Edits to a minibinder against an archaeal adenylyltransferase/cytidyltransferase family protein

The target, an adenylyltransferase/cytidyltransferase family protein from Archaea: MKKAIFIGRFQPLHKGHCHAIRNILQKEDIGHLCIIIGSADKKGTFDNPLSFKTRKDILEKVFRTKIDEKKISVLGLNDCESDDIWISNLKSIAPDFDIAFTGNGWTKRCLESVCIIEKQRLYDEKHLNGTYIRSCIKEGKDISSLVPEEVLRMISIEEKKLF

The starting minibinder: QPMTPAELLAELIKLFRALLDEHGSEEEALKHFYADAKHIIIDALQPREPEDEWDDEELEEERAGGGGRRRRSRYDDDDNAERRRRRRARRQ

Co-folded model of the target and the binder:
Amino acid sequence: MKKAIFIGRFQPLHKGHCHAIRNILQKEDIGHLCIIIGSADKKGTFDNPLSFKTRKDILEKVFRTKIDEKKISVLGLNDCESDDIWISNLKSIAPDFDIAFTGNGWTKRCLESVCIIEKQRLYDEKHLNGTYIRSCIKEGKDISSLVPEEVLRMISIEEKKLF
Amino acid sequence: QPMTPAELLAELIKLFRALLDEHGSEEEALKHFYADAKHIIIDALQPREPEDEWDDEELEEERAGGGGRRRRSRYDDDDNAERRRRRRARRQ
Repeated sequence: MKKAIFIGRFQPLHKGHCHAIRNILQKEDIGHLCIIIGSADKKGTFDNPLSFKTRKDILEKVFRTKIDEKKISVLGLNDCESDDIWISNLKSIAPDFDIAFTGNGWTKRCLESVCIIEKQRLYDEKHLNGTYIRSCIKEGKDISSLVPEEVLRMISIEEKKLF
Repeated sequence: QPMTPAELLAELIKLFRALLDEHGSEEEALKHFYADAKHIIIDALQPREPEDEWDDEELEEERAGGGGRRRRSRYDDDDNAERRRRRRARRQ
């Protein structure tokens, strides 16, 4: 059974992320998924409004059944200036991954000598993307069809003002 | 280019099975299924670009007096999809 990683900022978590996670977990050769919250040290800006704790708490609530079954773990990874340091830090927190699911070319280049790379499947990318959703929140538009309900419940009034 | 009917059915069945596992009841799974399935259906009905390459552009690092700014979203793949759409639009 393989150990997979899936890396994203989850600013905020949306149904596109959830669909990707579900697809990974349904693969017969995947025994564990480590979800890596990137830019874990960033918060309080329009591009990175949510704290690490908020992002982790939402993910763990949405996927609680799979966490209780020990099929998902949720970890954080801080930004750094060097790709080599970034790779070293990733390996330190998740030492035994066999495969990375990503749609990001930079992540692919960093990790293609480290593990198998699988391209993340994208669904409805015009709407299920972080930039669009954050702008919708800023404009007061309804995002309830784009995110799991936990996002609506668990982002505080103060955090909503940061969008 | 669009998803075939068989592919669409397979994706919808996968979604429903995942929701059953998460919620433990058909009633709760169906509530979420109706809302979540629309994104798969919207995607299935869109004409797809024939391009399937990894879309990656290094952002130049900003330097005093003339450098570009290096900003990199290595964690949020939907930001990269938006950049791919913008690059294609510029080529038009």

Binding was never measured, and all structures and outcomes here are computational predictions.

The first design carried I40V, in the binder's second helix, where Ile40 lay against the target's His19 and Tyr123. The edit was predicted to be tolerated, with no real gain, and the starting design remained the incumbent. Valine kept Tyr123 but lost His19, which suggests that the extra reach of isoleucine contributed little.

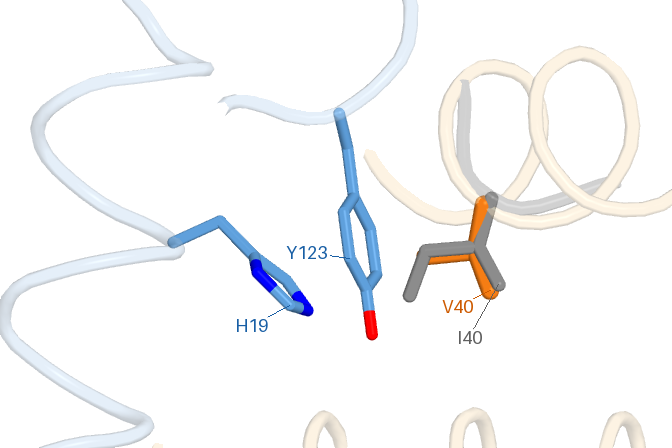
I40V beside the target's His19 and Tyr123, with the old side chain in gray, the new one in orange and target residues in blue. Each close-up shows one of several predicted models, with close polar atoms joined by dashes; the text goes by what most predictions agree on, which may be fewer bonds.

R72L replaced an arginine in the binder's long loop that only grazed the target's Gly105 and Trp106. Computed binding stayed level, and the edit was dropped. Leucine found no lasting partner, although the binder's Tyr75 gained a hydrogen bond to the target's Asp79. The position was probably too peripheral for its charge to matter.

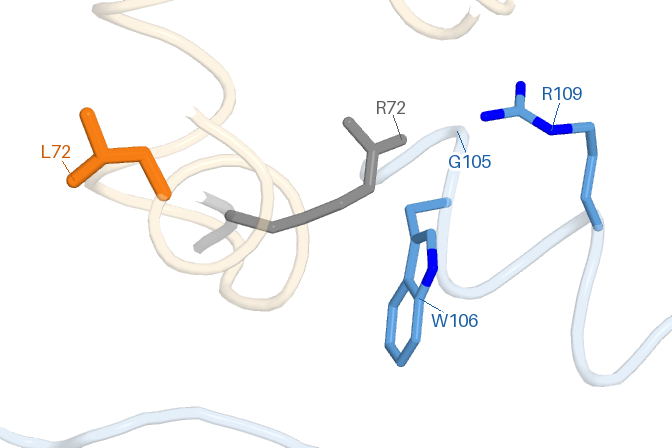
R72L with the target's Gly105, Trp106 and Arg109.

In the binder's first helix, D21S changed an aspartate that formed a salt bridge with the target's Lys66. This edit was predicted to improve binding, and the design became the incumbent. Serine held Lys66 through a hydrogen bond, while the backbone of the binder's Ala35 gained one to the target's Lys15. A small neutral group may have satisfied the lysine without crowding negative charge beside the binder's Glu22, letting the helices settle better.

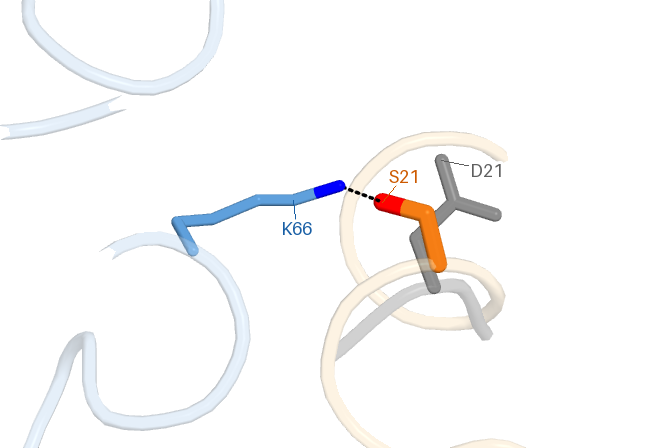
D21S with the target's Lys66.

S73G removed the side chain of a loop serine that brushed the target's Arg9 and Asn104. Affinity was expected to be much the same, so the incumbent stood. The glycine backbone hydrogen-bonded to Asn104. Elsewhere, the binder's Glu51, Asp77 and Asp78 picked up the target's Lys119, His17 and Arg9, respectively, while the binder's Asp79 let go of the target's Thr131. The more flexible loop seems to have rearranged without net benefit.

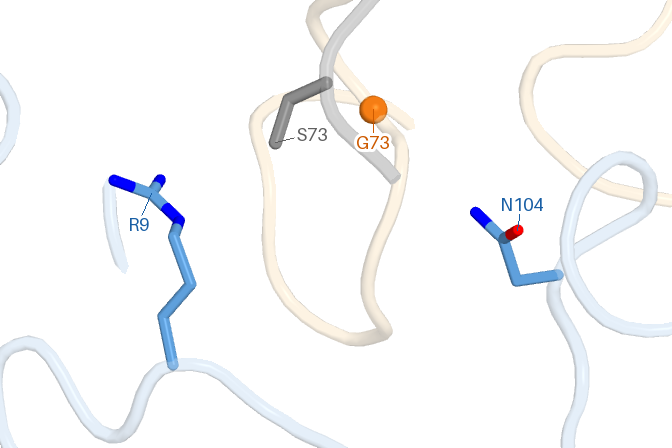
S73G with the target's Arg9 and Asn104.

R70A shortened a loop arginine that had no persistent contact with the target. The edit was computed to be neutral and was not kept. Alanine made no lasting contact either, as would be expected of a position outside the interface.

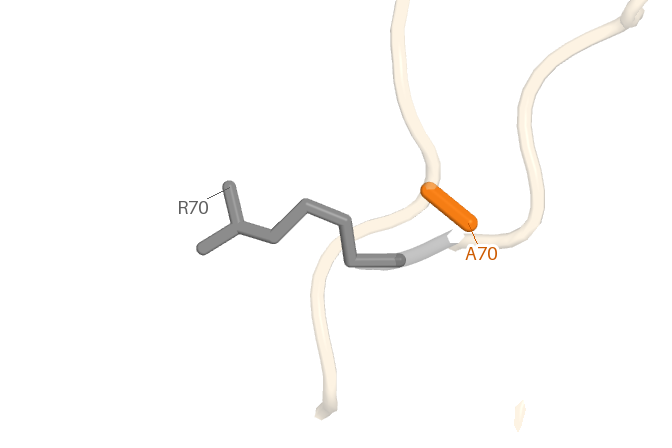
R70A, with no target residue near enough to be drawn.

D78S altered a loop aspartate that hydrogen-bonded to the target's His14, His17 and Gly130 backbone and rested against Asn129. Computed binding went neither up nor down appreciably, leaving the incumbent in place. Serine gave up those hydrogen bonds for one to Thr131 and stayed against Asn129. The binder moved on the target, and its Trp54, Asp79 and Ala81 lost contacts with the target's Gly105, Thr131 and Glu125, respectively. Despite its extensive bonding, the aspartate appeared replaceable.

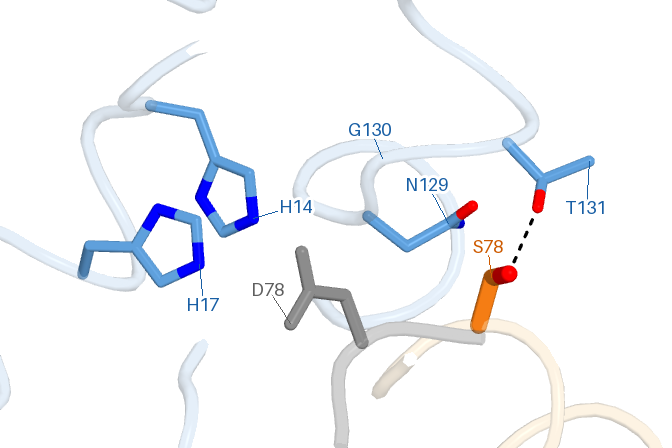
D78S with the target's His14, His17, Asn129, Gly130 and Thr131.

E22I returned to the first helix, where Glu22 lay along the target's Arg22 and Phe63, formed a salt bridge with that arginine and hydrogen-bonded through its backbone to Thr65. The edit was predicted to be severely damaging and was rejected. Isoleucine kept the packing and the backbone bond and also touched Lys66, but it could not make the salt bridge. The binder's Leu19 moved against the arginine, while its Ala35 and Asp78 lost the target's Lys15 and Asn129. The likeliest explanation is that the target's Arg22 needed a countercharge here, for which added hydrophobic contact was no substitute.

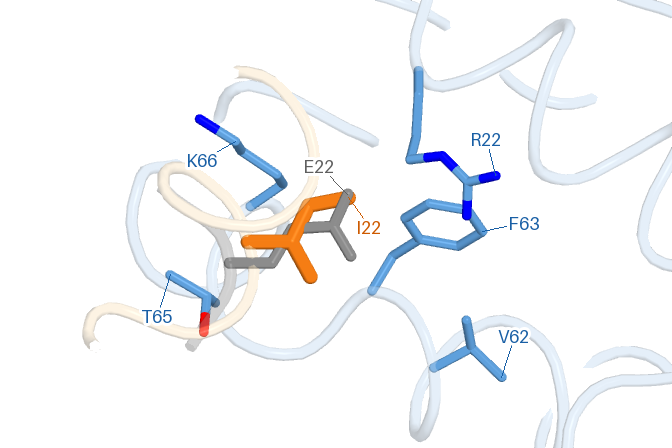
E22I with the target's Arg22, Val62, Phe63, Thr65 and Lys66.

A35P put proline into the second helix, at the alanine whose backbone hydrogen-bonded to the target's Lys15. It was predicted to be tolerated but did not displace the incumbent. Proline only skimmed Lys15, and the binder's Asp78 traded the target's Asn129 for a salt bridge with Arg9. The Ala35 hydrogen bond thus looked dispensable, making it a doubtful explanation for either the gain from D21S or the loss from E22I.

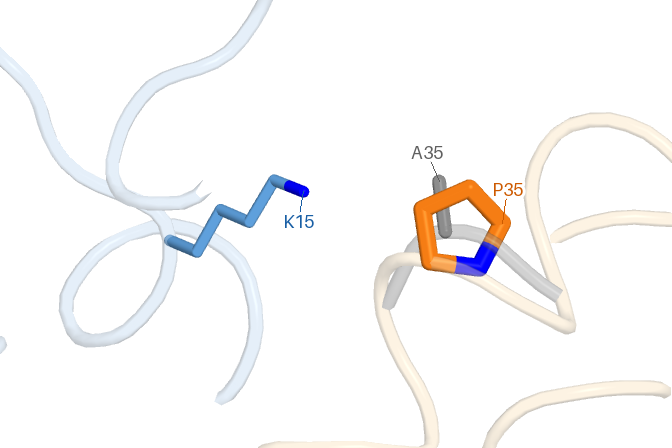
A35P with the target's Lys15.

R74L replaced a loop arginine that formed a salt bridge with the target's Asp83, leaned on Trp86 and Trp106, and made a backbone hydrogen bond to Thr107. No clear change in affinity was expected, and the edit was set aside. Leucine held none of these partners. The binder's Tyr75 and Asp79 also lost hydrogen bonds to the target's Trp86 and Thr131, and Asp78 again exchanged Asn129 for Arg9. The contacts do not explain why so much could be lost so cheaply, though this loop may have been only loosely held.

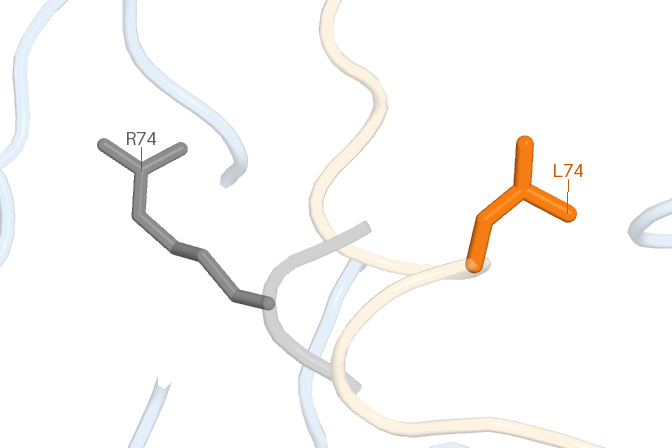
R74L, with the old binder superimposed on the new pose and no target residue near enough to be drawn.

A18V enlarged a first-helix alanine that sat against the target's Arg22. This was expected to reduce affinity sharply, and the incumbent was retained. Valine touched both Arg22 and Gln26, but the binder's Ser21 lost its hydrogen bond to Lys66, and Glu22 no longer nestled against the target's Arg22 and Phe63. Farther away, the binder's Asp78 gained contact with Gly130. The branched side chain probably acted as a wedge, holding the next turn of the helix off the target.

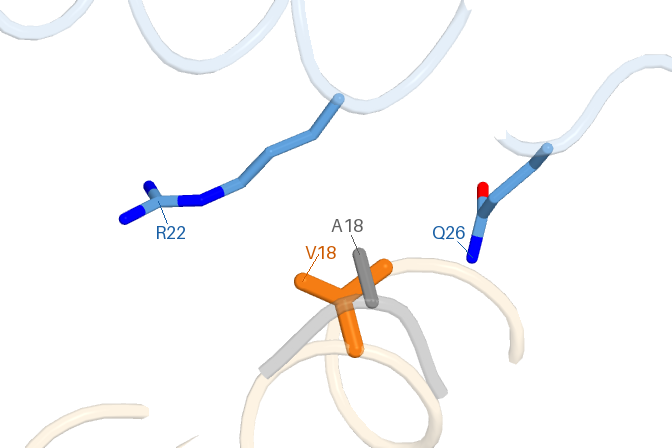
A18V with the target's Arg22 and Gln26.

Near the binder's N-terminus, M3Y changed a methionine in glancing contact with the target's Arg121. Computed binding was essentially unchanged, and the edit was not adopted. Tyrosine hydrogen-bonded to Arg121, while the binder's Ile40 slipped away from the target's His19. A bond from a presumably mobile terminus may be worth little.

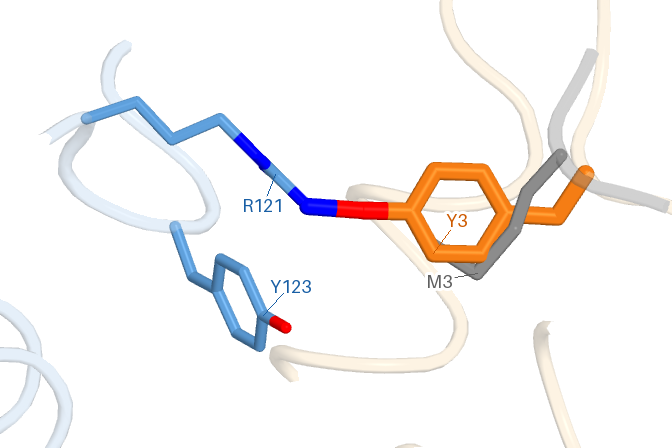
M3Y with the target's Arg121 and Tyr123.

R85Q, in the third helix, replaced an arginine that hydrogen-bonded to the backbone of the target's Glu125. The edit was computed to be neither favorable nor unfavorable, so the incumbent stayed. The shorter glutamine lost that bond and just reached Lys126, and the binder's Asp78 came against Gly130. The arginine's bond was probably a minor contribution.

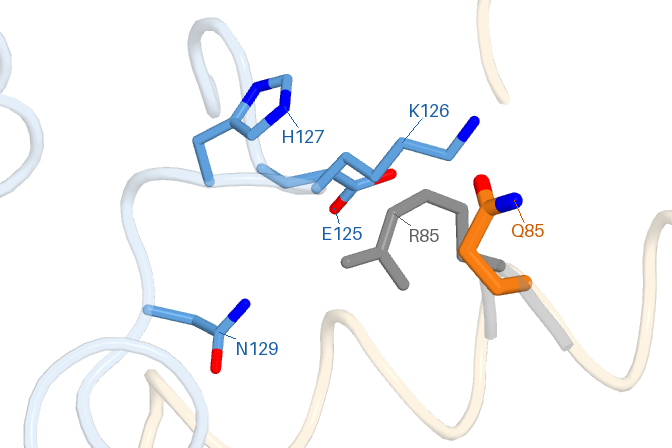
R85Q with the target's Glu125, Lys126, His127 and Asn129.

R85Y put an aromatic ring in place of the same arginine, the partner of the target's Glu125 backbone. It too was predicted to be tolerated without benefit and was dropped. Tyrosine lay against the target's Lys126 instead. With charged, polar and aromatic residues faring alike, the position seemed to make few demands.

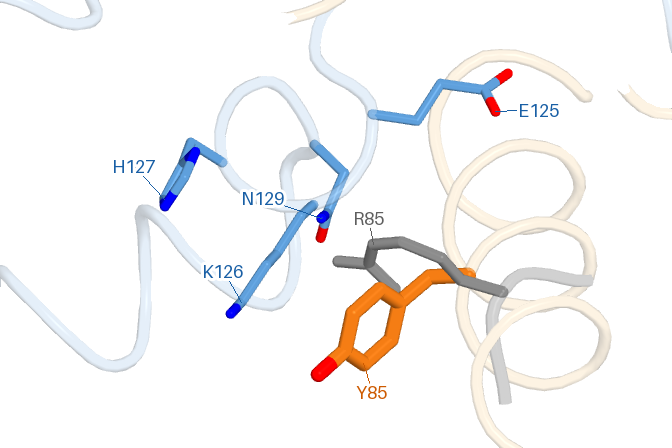
R85Y with the target's Glu125, Lys126, His127 and Asn129.

D78Y revisited the loop aspartate that engaged the target's His14, His17, Asn129 and Gly130. Computed binding held steady, and the incumbent was unchanged. Tyrosine retained only a faint contact with Asn129. The binder's Glu51 gained a backbone hydrogen bond to the target's Lys119, but its Asp79 lost Thr131 and its Glu49 approached the similarly charged Glu125. As with serine, the result suggested that the aspartate's bonds added little overall.

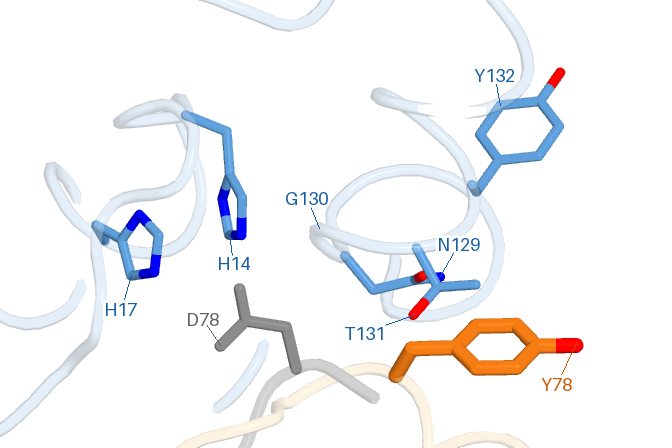
D78Y with the target's His14, His17, Asn129, Gly130, Thr131 and Tyr132.

R74P placed proline at the arginine that contacted the target's Asp83, Trp86, Trp106 and Thr107. This was expected neither to enhance nor to reduce affinity, and it was not carried forward. Proline kept both tryptophan contacts and the backbone bond to Thr107, giving up the Asp83 salt bridge. Since leucine had lost them all with a similar outcome, none appeared essential.

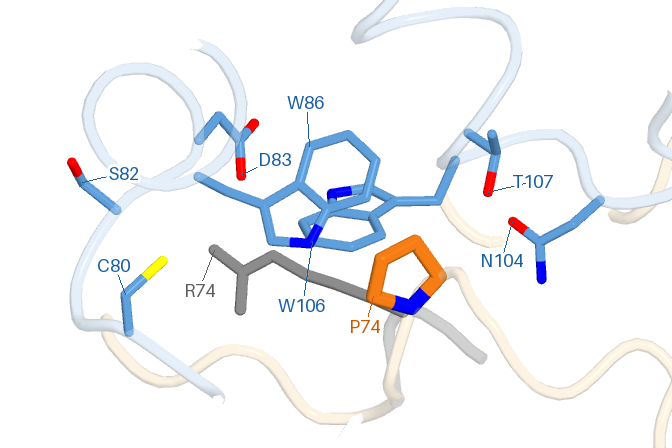
R74P with the target's Cys80, Ser82, Asp83, Trp86, Asn104, Trp106 and Thr107.

D43Q changed a second-helix aspartate that, in the incumbent, formed a salt bridge with the target's Arg121 and lay against Tyr123. The edit was predicted to be advantageous, and this design became the incumbent. Glutamine kept Tyr123 and, instead of pairing with Arg121, hydrogen-bonded to the backbone of the target's Asp124. The binder repositioned, its Pro50 and Glu51 gaining backbone hydrogen bonds to Arg121 and Lys119. Meanwhile its Trp54, Asp78 and Asp79 lost Asn104, Asn129 and Thr131, respectively, and its Glu49 neared the target's Glu125. A neutral amide may suit the acidic surroundings of Asp124 and Glu125 better than a carboxylate, though its effect cannot be separated from the wider movement.

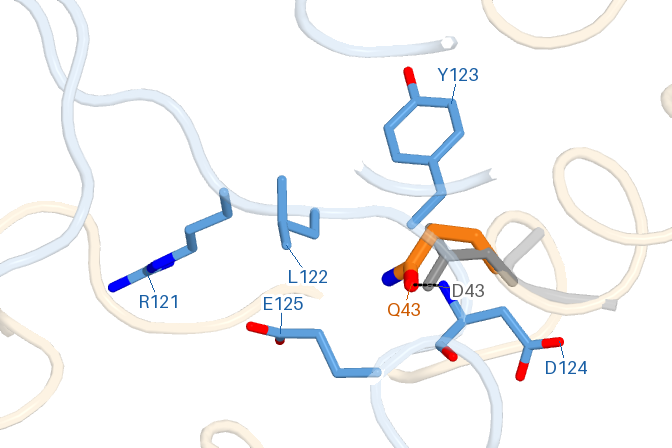
D43Q with the target's Arg121, Leu122, Tyr123, Asp124 and Glu125.

The best design overall combined D21S and D43Q. Its computed binding was far above that of the starting design, and its interface was predicted with confidence.

The final sequence: QPMTPAELLAELIKLFRALLSEHGSEEEALKHFYADAKHIIIQALQPREPEDEWDDEELEEERAGGGGRRRRSRYDDDDNAERRRRRRARRQ

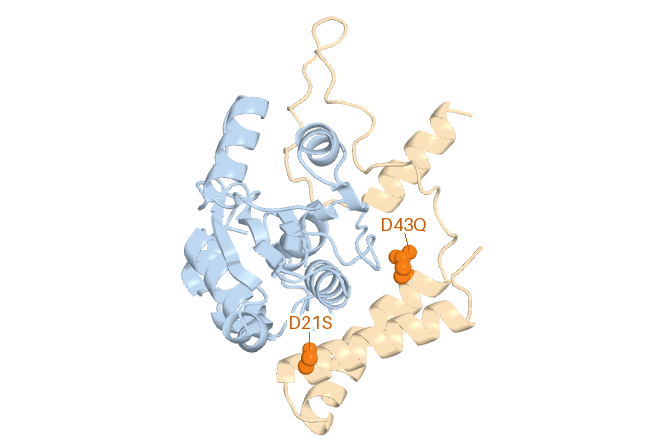
The whole final complex, with the target in pale blue, the binder in pale orange and the side chains that differ from the start as orange spheres.

For this target, the predictions favor a close fit of the binder's first helix against the target's Arg22, Phe63 and Lys66. Binder position 18 appeared to need a side chain as small as alanine, and position 22 a glutamate that could both lie along the arginine and balance its charge. Neutral hydrogen-bonding residues were preferred to aspartate at two sites: serine at 21, facing the target's Lys66, and glutamine at 43, beside its Tyr123 and Asp124. At position 40, either isoleucine or valine served to cover Tyr123.

The modelled interface also included the binder's Asp36 paired with the target's Lys15 and Arg22, His39 bonded to Asp124, Trp54 against Lys108, Ile117 and Lys119, and Tyr75 against Ile7 and Arg9. These binder residues were never edited, so their importance remained untested. Binder positions 3, 35, 70, 72, 73, 74, 78 and 85 accepted the substitutions tried without predicted gain, even where conspicuous contacts came or went. The changes the predictions argue against are branched bulk at 18 and a hydrophobic replacement for the glutamate at 22.